Interviewer: The target is dynein light chain 1, cytoplasmic-like, from Gordionus sp. m RMFG-2023: MKNFWRFFPQGKSKTESREVNLVAADMSDVMQRDAVHFAERAISEHELEKDIAMAIKKRMDVRHNPTWQCVVGKNFGSSISYTAMNFMYFYVGNDAILLFKS

The starting antibody Fv, numbered sequentially along each chain, is: VH: QVQLVQSGAEVKKPGASVKVSCKASGYTFSRSDISWVRQAPGQGIEWMGWILPTFGLTNYAQKVQGRVTMTTDRSTSTAYMDLRSLRSDDTAVYYCAREYAEFDPSGGSSYSLDVWGQGTTVTVSS VL: DVVMTQSPLSLPVTLGQPASISCRSSQSSPDEFLSHRLNWFQQRPGQSPRRLIYKASIRSSGVPDRFSGSGSGTDFTLKISRVEAEDVGFYYCMQTAQLPYTFGGGTKVEIK

Structure prediction before any mutation:
């Protein structure tokens, strides 16, 4: 079953620390927990947003079955469709992370 | 040095509630999770649930689902476990433990309870 | 729930002799290697548990090298090469491969 990420106002809080802020999720608590920790680790290990996104996607594919898509950036709009129960949009510090299965 | 310090012992009657605190120090509180476990007298150890300090995501063991609430206060680096409708079989030592994630070469996560609090004895008796 | 079965339940050991504790899982984790999520804890009399071993075989910082863990699949072992007086207490295995986390029933190590 496919669901759609709707255009919420793209609210993001700028923080001076690398705190995690959830914007939206359609995802189990186990997957959300993993996504957060994968993202925190990827950001600690990589400087480039593309490398961060790749690291998150790869770990999600292994742990929670392929095929995940991941976008990392500071300021972007998005319009996507996703498989139900496989969507999360959150921040680690100023890094916005869009994570889903299409 | 990573340290978890819990609140003191409690004596309660059946039907009451108890709230145990767990103050963390020596690490960035929001970067690790907190699990709660308990150990009844002369018994093994039973996992109760975990909480992410970041946005309060929780998972509770089925046996305590509906009676337990876990929360955190990031400003004080403190986790709380509130157990309601106490019964005599809730008599136990309650522990908080830091849940630290290691990452496998395969890309998955491996959670473990690497640092434990000193324990909080809760006695429920009529 | 994954059941973790420890044996023996009681293990009297002569000082300086080896000790071995078995932990068996009722099933493999369906979505990950159990050996990467198998832990051993020591609980000395009157104390909180402390982690000895994680990922089945890796010693935690500050744990003496007389402690070692091994195993794969559903069968795991904690060994103490030469038991010392301070090793008295209970030992527990625990899995974090799936929720709920489950502990073995414990093994009491004591000096005979």
């Amino acid at each position: 079953m496919k669901n759609f990420w709707r255009f919420f106002p793209q609210g993001k809080s700028k923080t001076e620390s690398r705190e995690v802020n959830l914007v939206a999720a359609d995802m189990s608590d186990v997957m959300q927990r993993d996504a957060v920790h994968f993202a925190e680790r990827a950001i600690s290990e990589h400087e480039l947003e593309k490398d961060i996104a790749m690291a998150i996607k790869k770990r999600m594919d292994v742990r929670h079955n392929p095929t995940w898509q991941c976008v990392v950036g500071k300021n972007f709009g998005s319009s996507i469709s996703y498989t139900a129960m496989n969507f999360m949009y959150f921040y680690v510090g100023n890094d916005a992370i869009l994570l889903f299965k299409s | 040095q990573v340290q978890l310090v819990q609140s003191g012992a409690e004596v309660k009657k059946p039907g009451a509630s108890v709230k145990v605190s767990c103050k963390a120090s020596g690490y960035t509180f929001s970067r690790s999770d907190i699990s709660w476990v308990r150990q009844a007298p002369g018994q093994g150890i039973e996992w109760m649930g975990w909480i992410l300090p970041t946005f309060g995501l929780t998972n509770y063991a089925q046996k305590v689902q509906g009676r337990v609430t876990m929360t955190t206060d990031r400003s004080t680096s403190t986790a709380y476990m509130d157990l309601r409708s106490l019964r005599s079989d809730d008599t136990a030592v309650y522990y908080c433990a830091r849940e630290y994630a290691e990452f496998d070469p395969s890309g998955g996560s491996s959670y473990s309870l690497d640092v434990w609090g000193q324990g909080t004895t809760v006695t429920v008796s009529s | 729930d994954v059941v973790m079965t420890q044996s023996p339940l009681s293990l009297p050991v002569t000082l300086g002799q080896p000790a071995s504790i078995s932990c068996r899982s009722s099933q493999s984790s369906p979505d990950e290697f159990l050996s990467h999520r198998l832990n051993w804890f020591q609980q000395r009399p009157g104390q909180s548990p402390r982690r000895l071993i994680y990922k089945a075989s890796i010693r935690s910082s500050g744990v003496p090298d007389r402690f070692s863990g091994s195993g794969s699949g559903t069968d795991f072992t904690l060994k103490i090469s030469r038991v010392e007086a301070e090793d008295v207490g209970f030992y527990y295995c625990m899995q974090t491969a799936q929720l709920p986390y489950t502990f073995g029933g414990g093994t009491k190590v004591e000096i005979k």

Designer: All structures and binding outcomes here are predictions, with no experiment behind them.

Interviewer: What would you expect heavy tryptophan 50 to proline to do to binding?

Designer: Probably weaken it greatly. The tryptophan rests against target Asp29 and Arg33, and with proline the model finds no reliable complex. Losing the broad ring or distorting the backbone could be responsible.

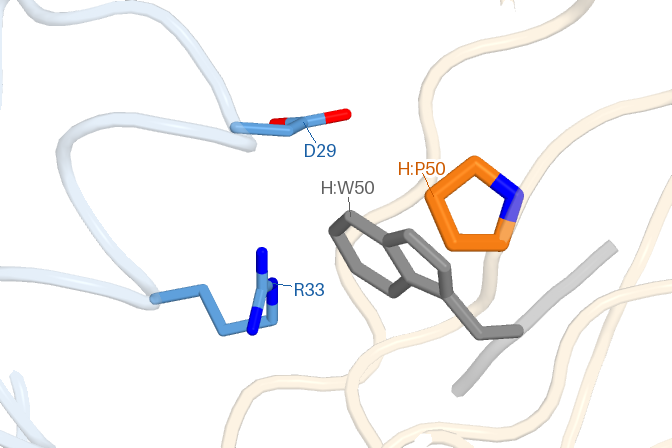
Heavy tryptophan 50 to proline, with the old side chain gray, the new one orange, and target Asp29 and Arg33 blue. These views use one predicted model apiece and draw its polar contacts as dashes; the text follows the consensus of the predictions, so the two can differ.

Interviewer: What is the expected effect of heavy phenylalanine 103 to isoleucine, proline 105 to aspartate and serine 109 to alanine?

Designer: They are expected to enhance binding, and become the running best. Heavy Ile103 keeps the contacts with target His37, Phe38, Arg41 and Arg59, adding a backbone hydrogen bond to Arg41. Heavy Asp105 forms a salt bridge with target Arg59, where proline had no steady partner. Heavy Ala109 stays against target Phe38 but gives up a hydrogen bond to Asp34. The charge pairing plausibly helps, though no swap is isolated.

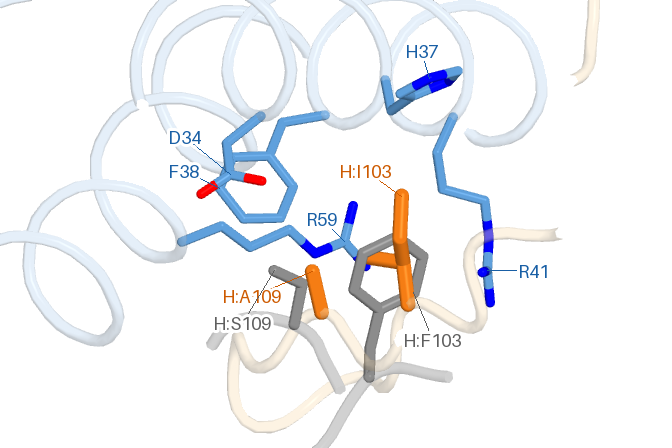
Heavy phenylalanine 103 to isoleucine and serine 109 to alanine, with target Asp34, His37, Phe38, Arg41 and Arg59.

Interviewer: Does heavy asparagine 59 to tyrosine improve on the running best?

Designer: No, predicted binding declines. Asparagine hydrogen-bonds to target Asp29, while the larger tyrosine makes no lasting contact. New packing between heavy Leu57 and target Arg33 apparently does not compensate.

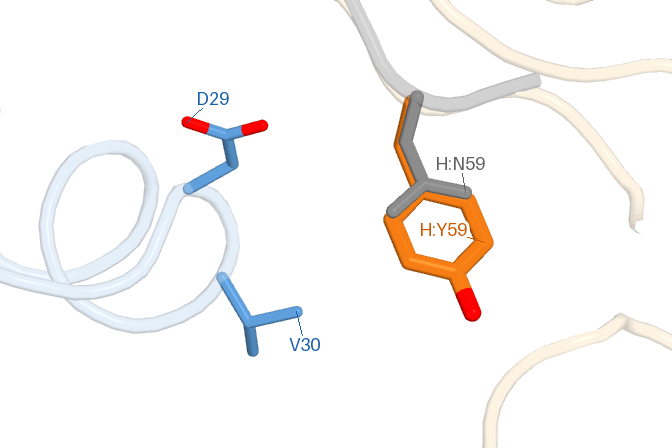
Heavy asparagine 59 to tyrosine, with target Asp29 and Val30.

Interviewer: Would skipping heavy threonine 28 to leucine with tyrosine 111 to tryptophan mean missing a better binder?

Designer: No, predicted binding falls sharply, with no dependable docking. Heavy Tyr111 lies against target Arg33 and His37 and hydrogen-bonds to Asp34, whereas heavy Thr28 has no steady contact. I suspect the bulkier ring, which lacks the hydroxyl.

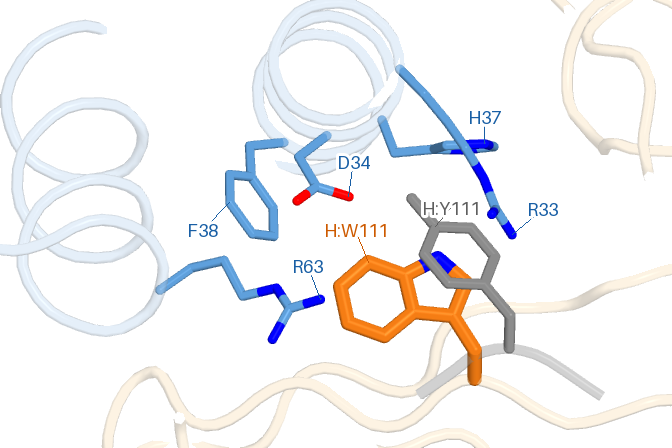
Heavy tyrosine 111 to tryptophan, with target Arg33, Asp34, His37, Phe38 and Arg63.

Interviewer: What might heavy glycine 107 to isoleucine do to binding?

Designer: Probably strengthen it, so it joins the running best. Both residues only graze target Val62 and Arg63. Elsewhere, light Leu99 gains packing with target Val30, while heavy Glu99 and Ala101 lose theirs with target Arg33 and His37, respectively. The local contacts do not explain the gain.

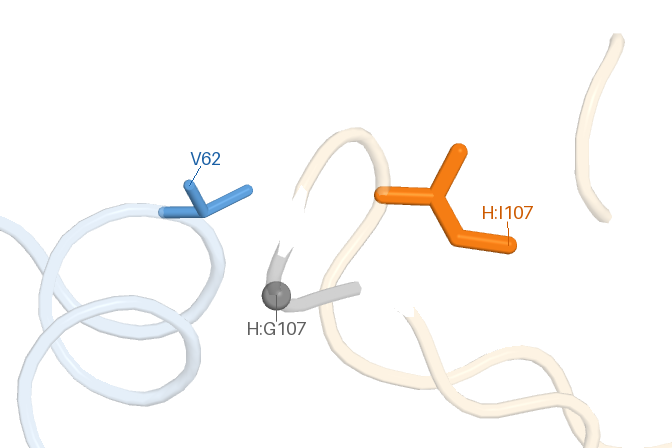
Heavy glycine 107 to isoleucine near target Val62, with the old binder laid onto the new pose.

Interviewer: What should I expect from heavy alanine 101 to tryptophan, glycine 108 to isoleucine and tyrosine 111 to tryptophan?

Designer: Expect greatly diminished binding. Heavy Ala101 only brushes target Arg41, but its replacement covers Arg33, Asp34, His37 and Phe38, largely the old tyrosine's site. Heavy Trp111 meets target Arg63 instead, and heavy Ile108 skims target Val62. Heavy Asp105 loses its salt bridge, suggesting that the added bulk rearranges the loop.

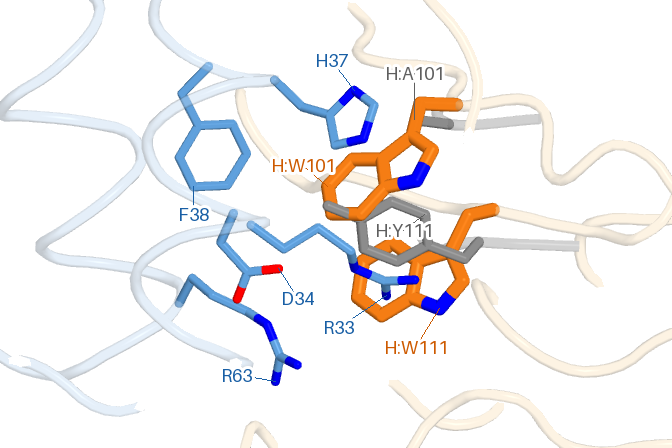
Heavy tyrosine 111 and alanine 101 each to tryptophan, with target Arg33, Asp34, His37, Phe38 and Arg63.

Interviewer: Does heavy phenylalanine 55 to valine with isoleucine 103 to phenylalanine beat the running best?

Designer: No, modelled binding declines. Heavy Val55 keeps target Val20 and Leu22 but loses Val36. Heavy Phe103 loses target Arg59 and the backbone bond to Arg41. Either could matter, despite a new salt bridge between light Asp31 and target Arg63.

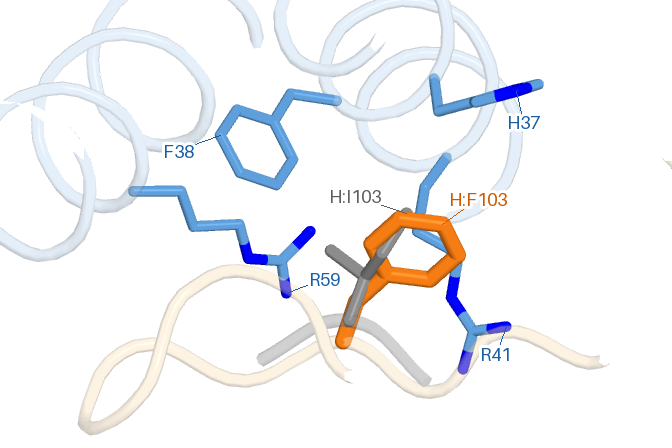
Heavy isoleucine 103 to phenylalanine, with target His37, Phe38, Arg41 and Arg59.

Interviewer: Is a design with heavy serine 30 to arginine, leucine 57 to methionine and tyrosine 111 to valine worth keeping?

Designer: No, predicted binding is far worse, and the placement becomes uncertain. Beforehand, heavy Ser30 hardly reaches target Glu40, and heavy Leu57 sits against target Asp29 and Gln32. Valine supplies neither tyrosine's ring nor its hydroxyl, a plausible but unproven cause.

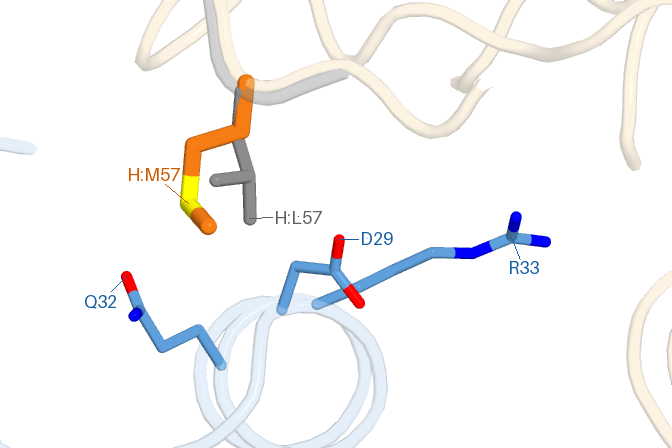
Heavy leucine 57 to methionine, laid onto the earlier pose, with target Asp29, Gln32 and Arg33.

Interviewer: How would heavy threonine 54 to isoleucine, isoleucine 103 to tyrosine and alanine 109 to serine affect binding?

Designer: Probably weaken it considerably. Heavy positions 54 and 109 still touch target Val20 and Phe38, respectively. Heavy Tyr103 keeps isoleucine's neighbours but loses the backbone bond to target Arg41. With packing gained elsewhere, the contacts hardly explain so large a drop.

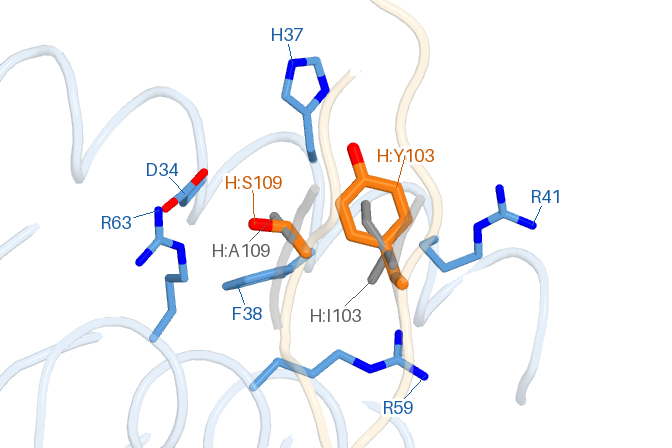
Heavy isoleucine 103 to tyrosine and alanine 109 to serine, with target Asp34, His37, Phe38, Arg41 and Arg59.

Interviewer: What is expected of heavy aspartate 33 to phenylalanine, tyrosine 100 to glutamine and tyrosine 111 to methionine?

Designer: Much weaker predicted binding, without a trustworthy complex. Heavy Asp33 forms a salt bridge with target Arg33 and a hydrogen bond with His37, and phenylalanine can make neither. Heavy Tyr100 has no stable contact, but replacing Tyr111 probably strips further support from that same target patch.

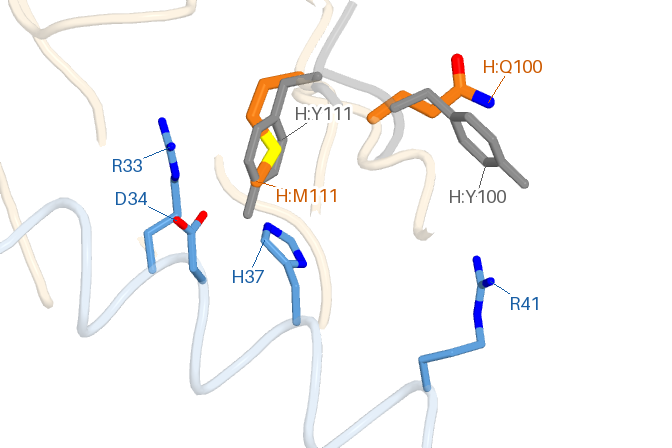
Heavy tyrosine 111 to methionine and tyrosine 100 to glutamine, with target Arg33, Asp34, His37 and Arg41.

Interviewer: Does heavy phenylalanine 55 to isoleucine with tyrosine 100 to glycine improve on the running best?

Designer: Yes, predicted binding improves, and both swaps carry forward. Heavy Ile55 holds the hydrophobic target strand residues Val20 and Leu22 but loses Val36, so that contact seems dispensable. Neither residue at heavy position 100 steadily touches the target. The contacts leave the gain unexplained.

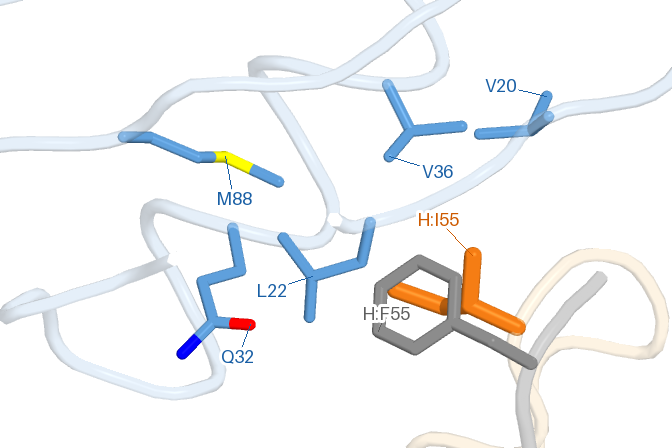
Heavy phenylalanine 55 to isoleucine, with target Val20, Leu22, Gln32, Val36 and Met88.

Interviewer: Would I miss a better binder by omitting heavy leucine 57 to lysine, isoleucine 103 to phenylalanine and alanine 109 to serine?

Designer: No, computed binding drops steeply. Heavy Lys57 gains a salt bridge to target Asp29 but leaves Gln32, and heavy Ser109 regains its hydrogen bond to target Asp34. Heavy Phe103 loses the backbone bond to target Arg41. The new polar contacts may not repay the cost of shedding water.

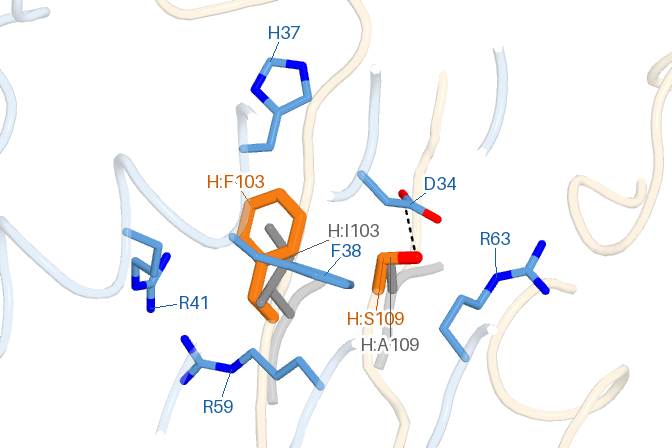
Heavy isoleucine 103 to phenylalanine and alanine 109 to serine, with target Asp34, His37, Phe38, Arg41 and Arg59.

Interviewer: What would heavy arginine 31 to glutamine do to binding?

Designer: Probably nothing, so the running best keeps arginine. Both residues merely brush target His37, suggesting that this charge matters little.

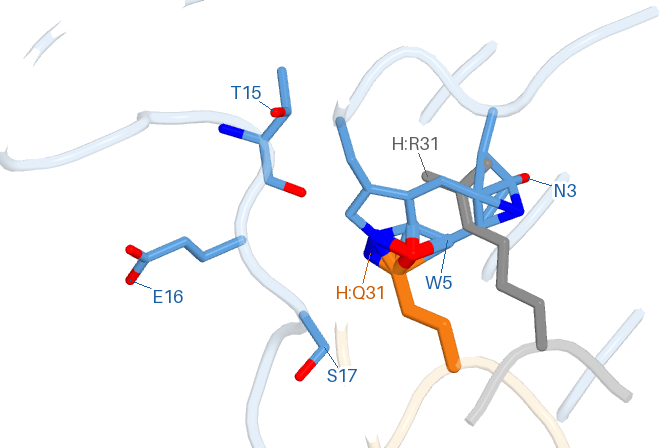
Heavy arginine 31 to glutamine, with target Asn3, Trp5, Thr15, Glu16 and Ser17.

Interviewer: What is the expected effect of heavy glycine 108 to leucine with light aspartate 31 to tyrosine?

Designer: They are expected to diminish binding greatly. Heavy Gly108 skims target Phe38, Arg59, Val62 and Arg63, while leucine skims only Val62. Light position 31 has no steady contact either way. Losses elsewhere include the bridge from heavy Asp105 to target Arg59, so the loop may need glycine's smallness or flexibility.

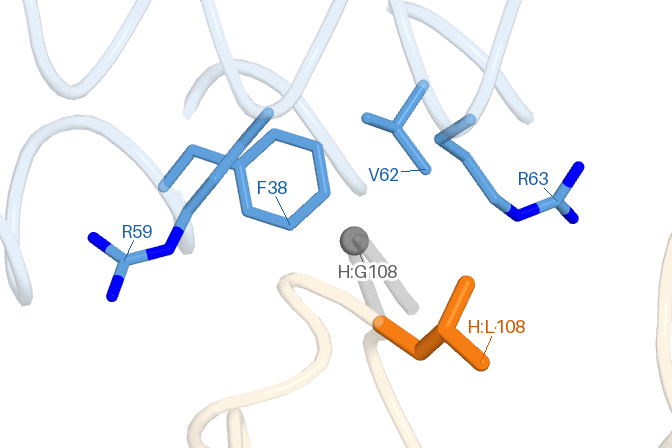
Heavy glycine 108 to leucine, with target Phe38, Arg59, Val62 and Arg63.

Interviewer: Do heavy threonine 54 to isoleucine, isoleucine 103 to phenylalanine and aspartate 105 to proline improve on the running best?

Designer: No, predicted binding is far weaker. Heavy Pro105 only grazes target Val62 and cannot form the salt bridge to Arg59. Heavy Phe103 also loses that arginine, plus the backbone bond to target Arg41. Heavy Ile54 keeps target Val20, but its neighbour Ile55 loses target Leu22. These losses may add up.

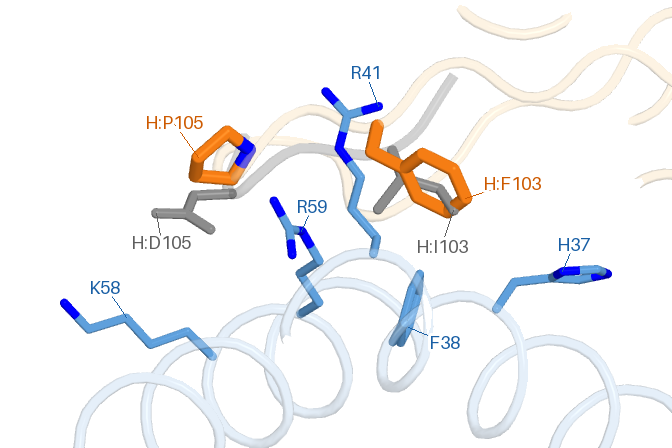
Heavy isoleucine 103 to phenylalanine and aspartate 105 to proline, with target His37, Phe38, Arg41, Lys58 and Arg59.

Interviewer: Should I keep or drop heavy glutamate 99 to tryptophan with light tyrosine 101 to phenylalanine?

Designer: Drop it, as predicted binding is much worse and no convincing arrangement emerges. Target Arg33 takes a salt bridge from the glutamate and a hydrogen bond from the tyrosine. Removing both polar groups probably leaves its charge poorly satisfied.

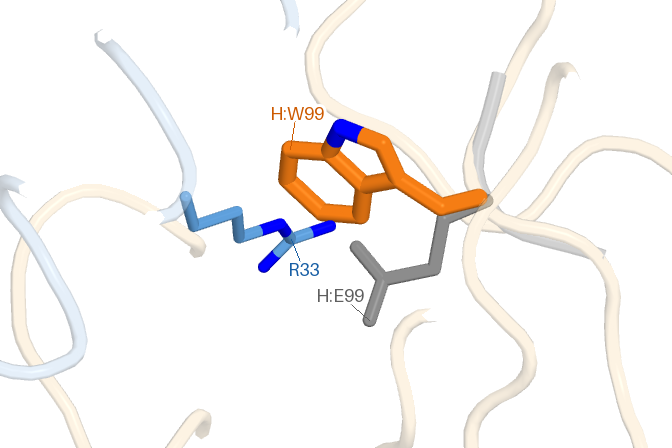
Heavy glutamate 99 to tryptophan, laid onto the earlier pose, with target Arg33.

Interviewer: Which design is best overall?

Designer: The one carrying heavy Ile55, Gly100, Ile103, Asp105, Ile107 and Ala109. Its interface is confidently modelled, and it is predicted to bind far better than the start: VH: QVQLVQSGAEVKKPGASVKVSCKASGYTFSRSDISWVRQAPGQGIEWMGWILPTIGLTNYAQKVQGRVTMTTDRSTSTAYMDLRSLRSDDTAVYYCAREGAEIDDSIGASYSLDVWGQGTTVTVSS VL: DVVMTQSPLSLPVTLGQPASISCRSSQSSPDEFLSHRLNWFQQRPGQSPRRLIYKASIRSSGVPDRFSGSGSGTDFTLKISRVEAEDVGFYYCMQTAQLPYTFGGGTKVEIK

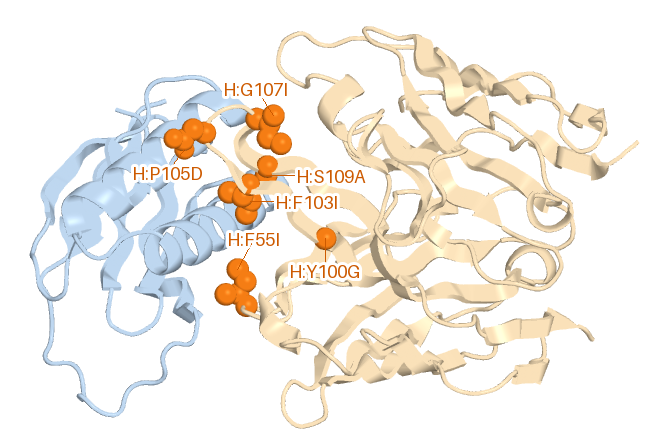
The final complex, with the target pale blue, the binder pale orange and side chains differing from the start as orange spheres.

Interviewer: What does this target want from a binder?

Designer: The predictions favor surrounding target Arg33 with acids at heavy 33 and 99, rings from heavy Trp50 and Tyr111, and a hydrogen bond from light Tyr101. Along the target's helices, they favor heavy Ile103 and Ala109 against its Phe38, together with heavy Asp105 facing its Arg59. Hydrophobic heavy Ile55 suits target Val20 and Leu22.

They disfavor proline at heavy 50 and tyrosine at heavy 59. Designs that replace heavy Tyr111, enlarge heavy Gly108, return a ring to heavy 103 or remove target Arg33's acidic partners also fare worse, though those swaps always come with others.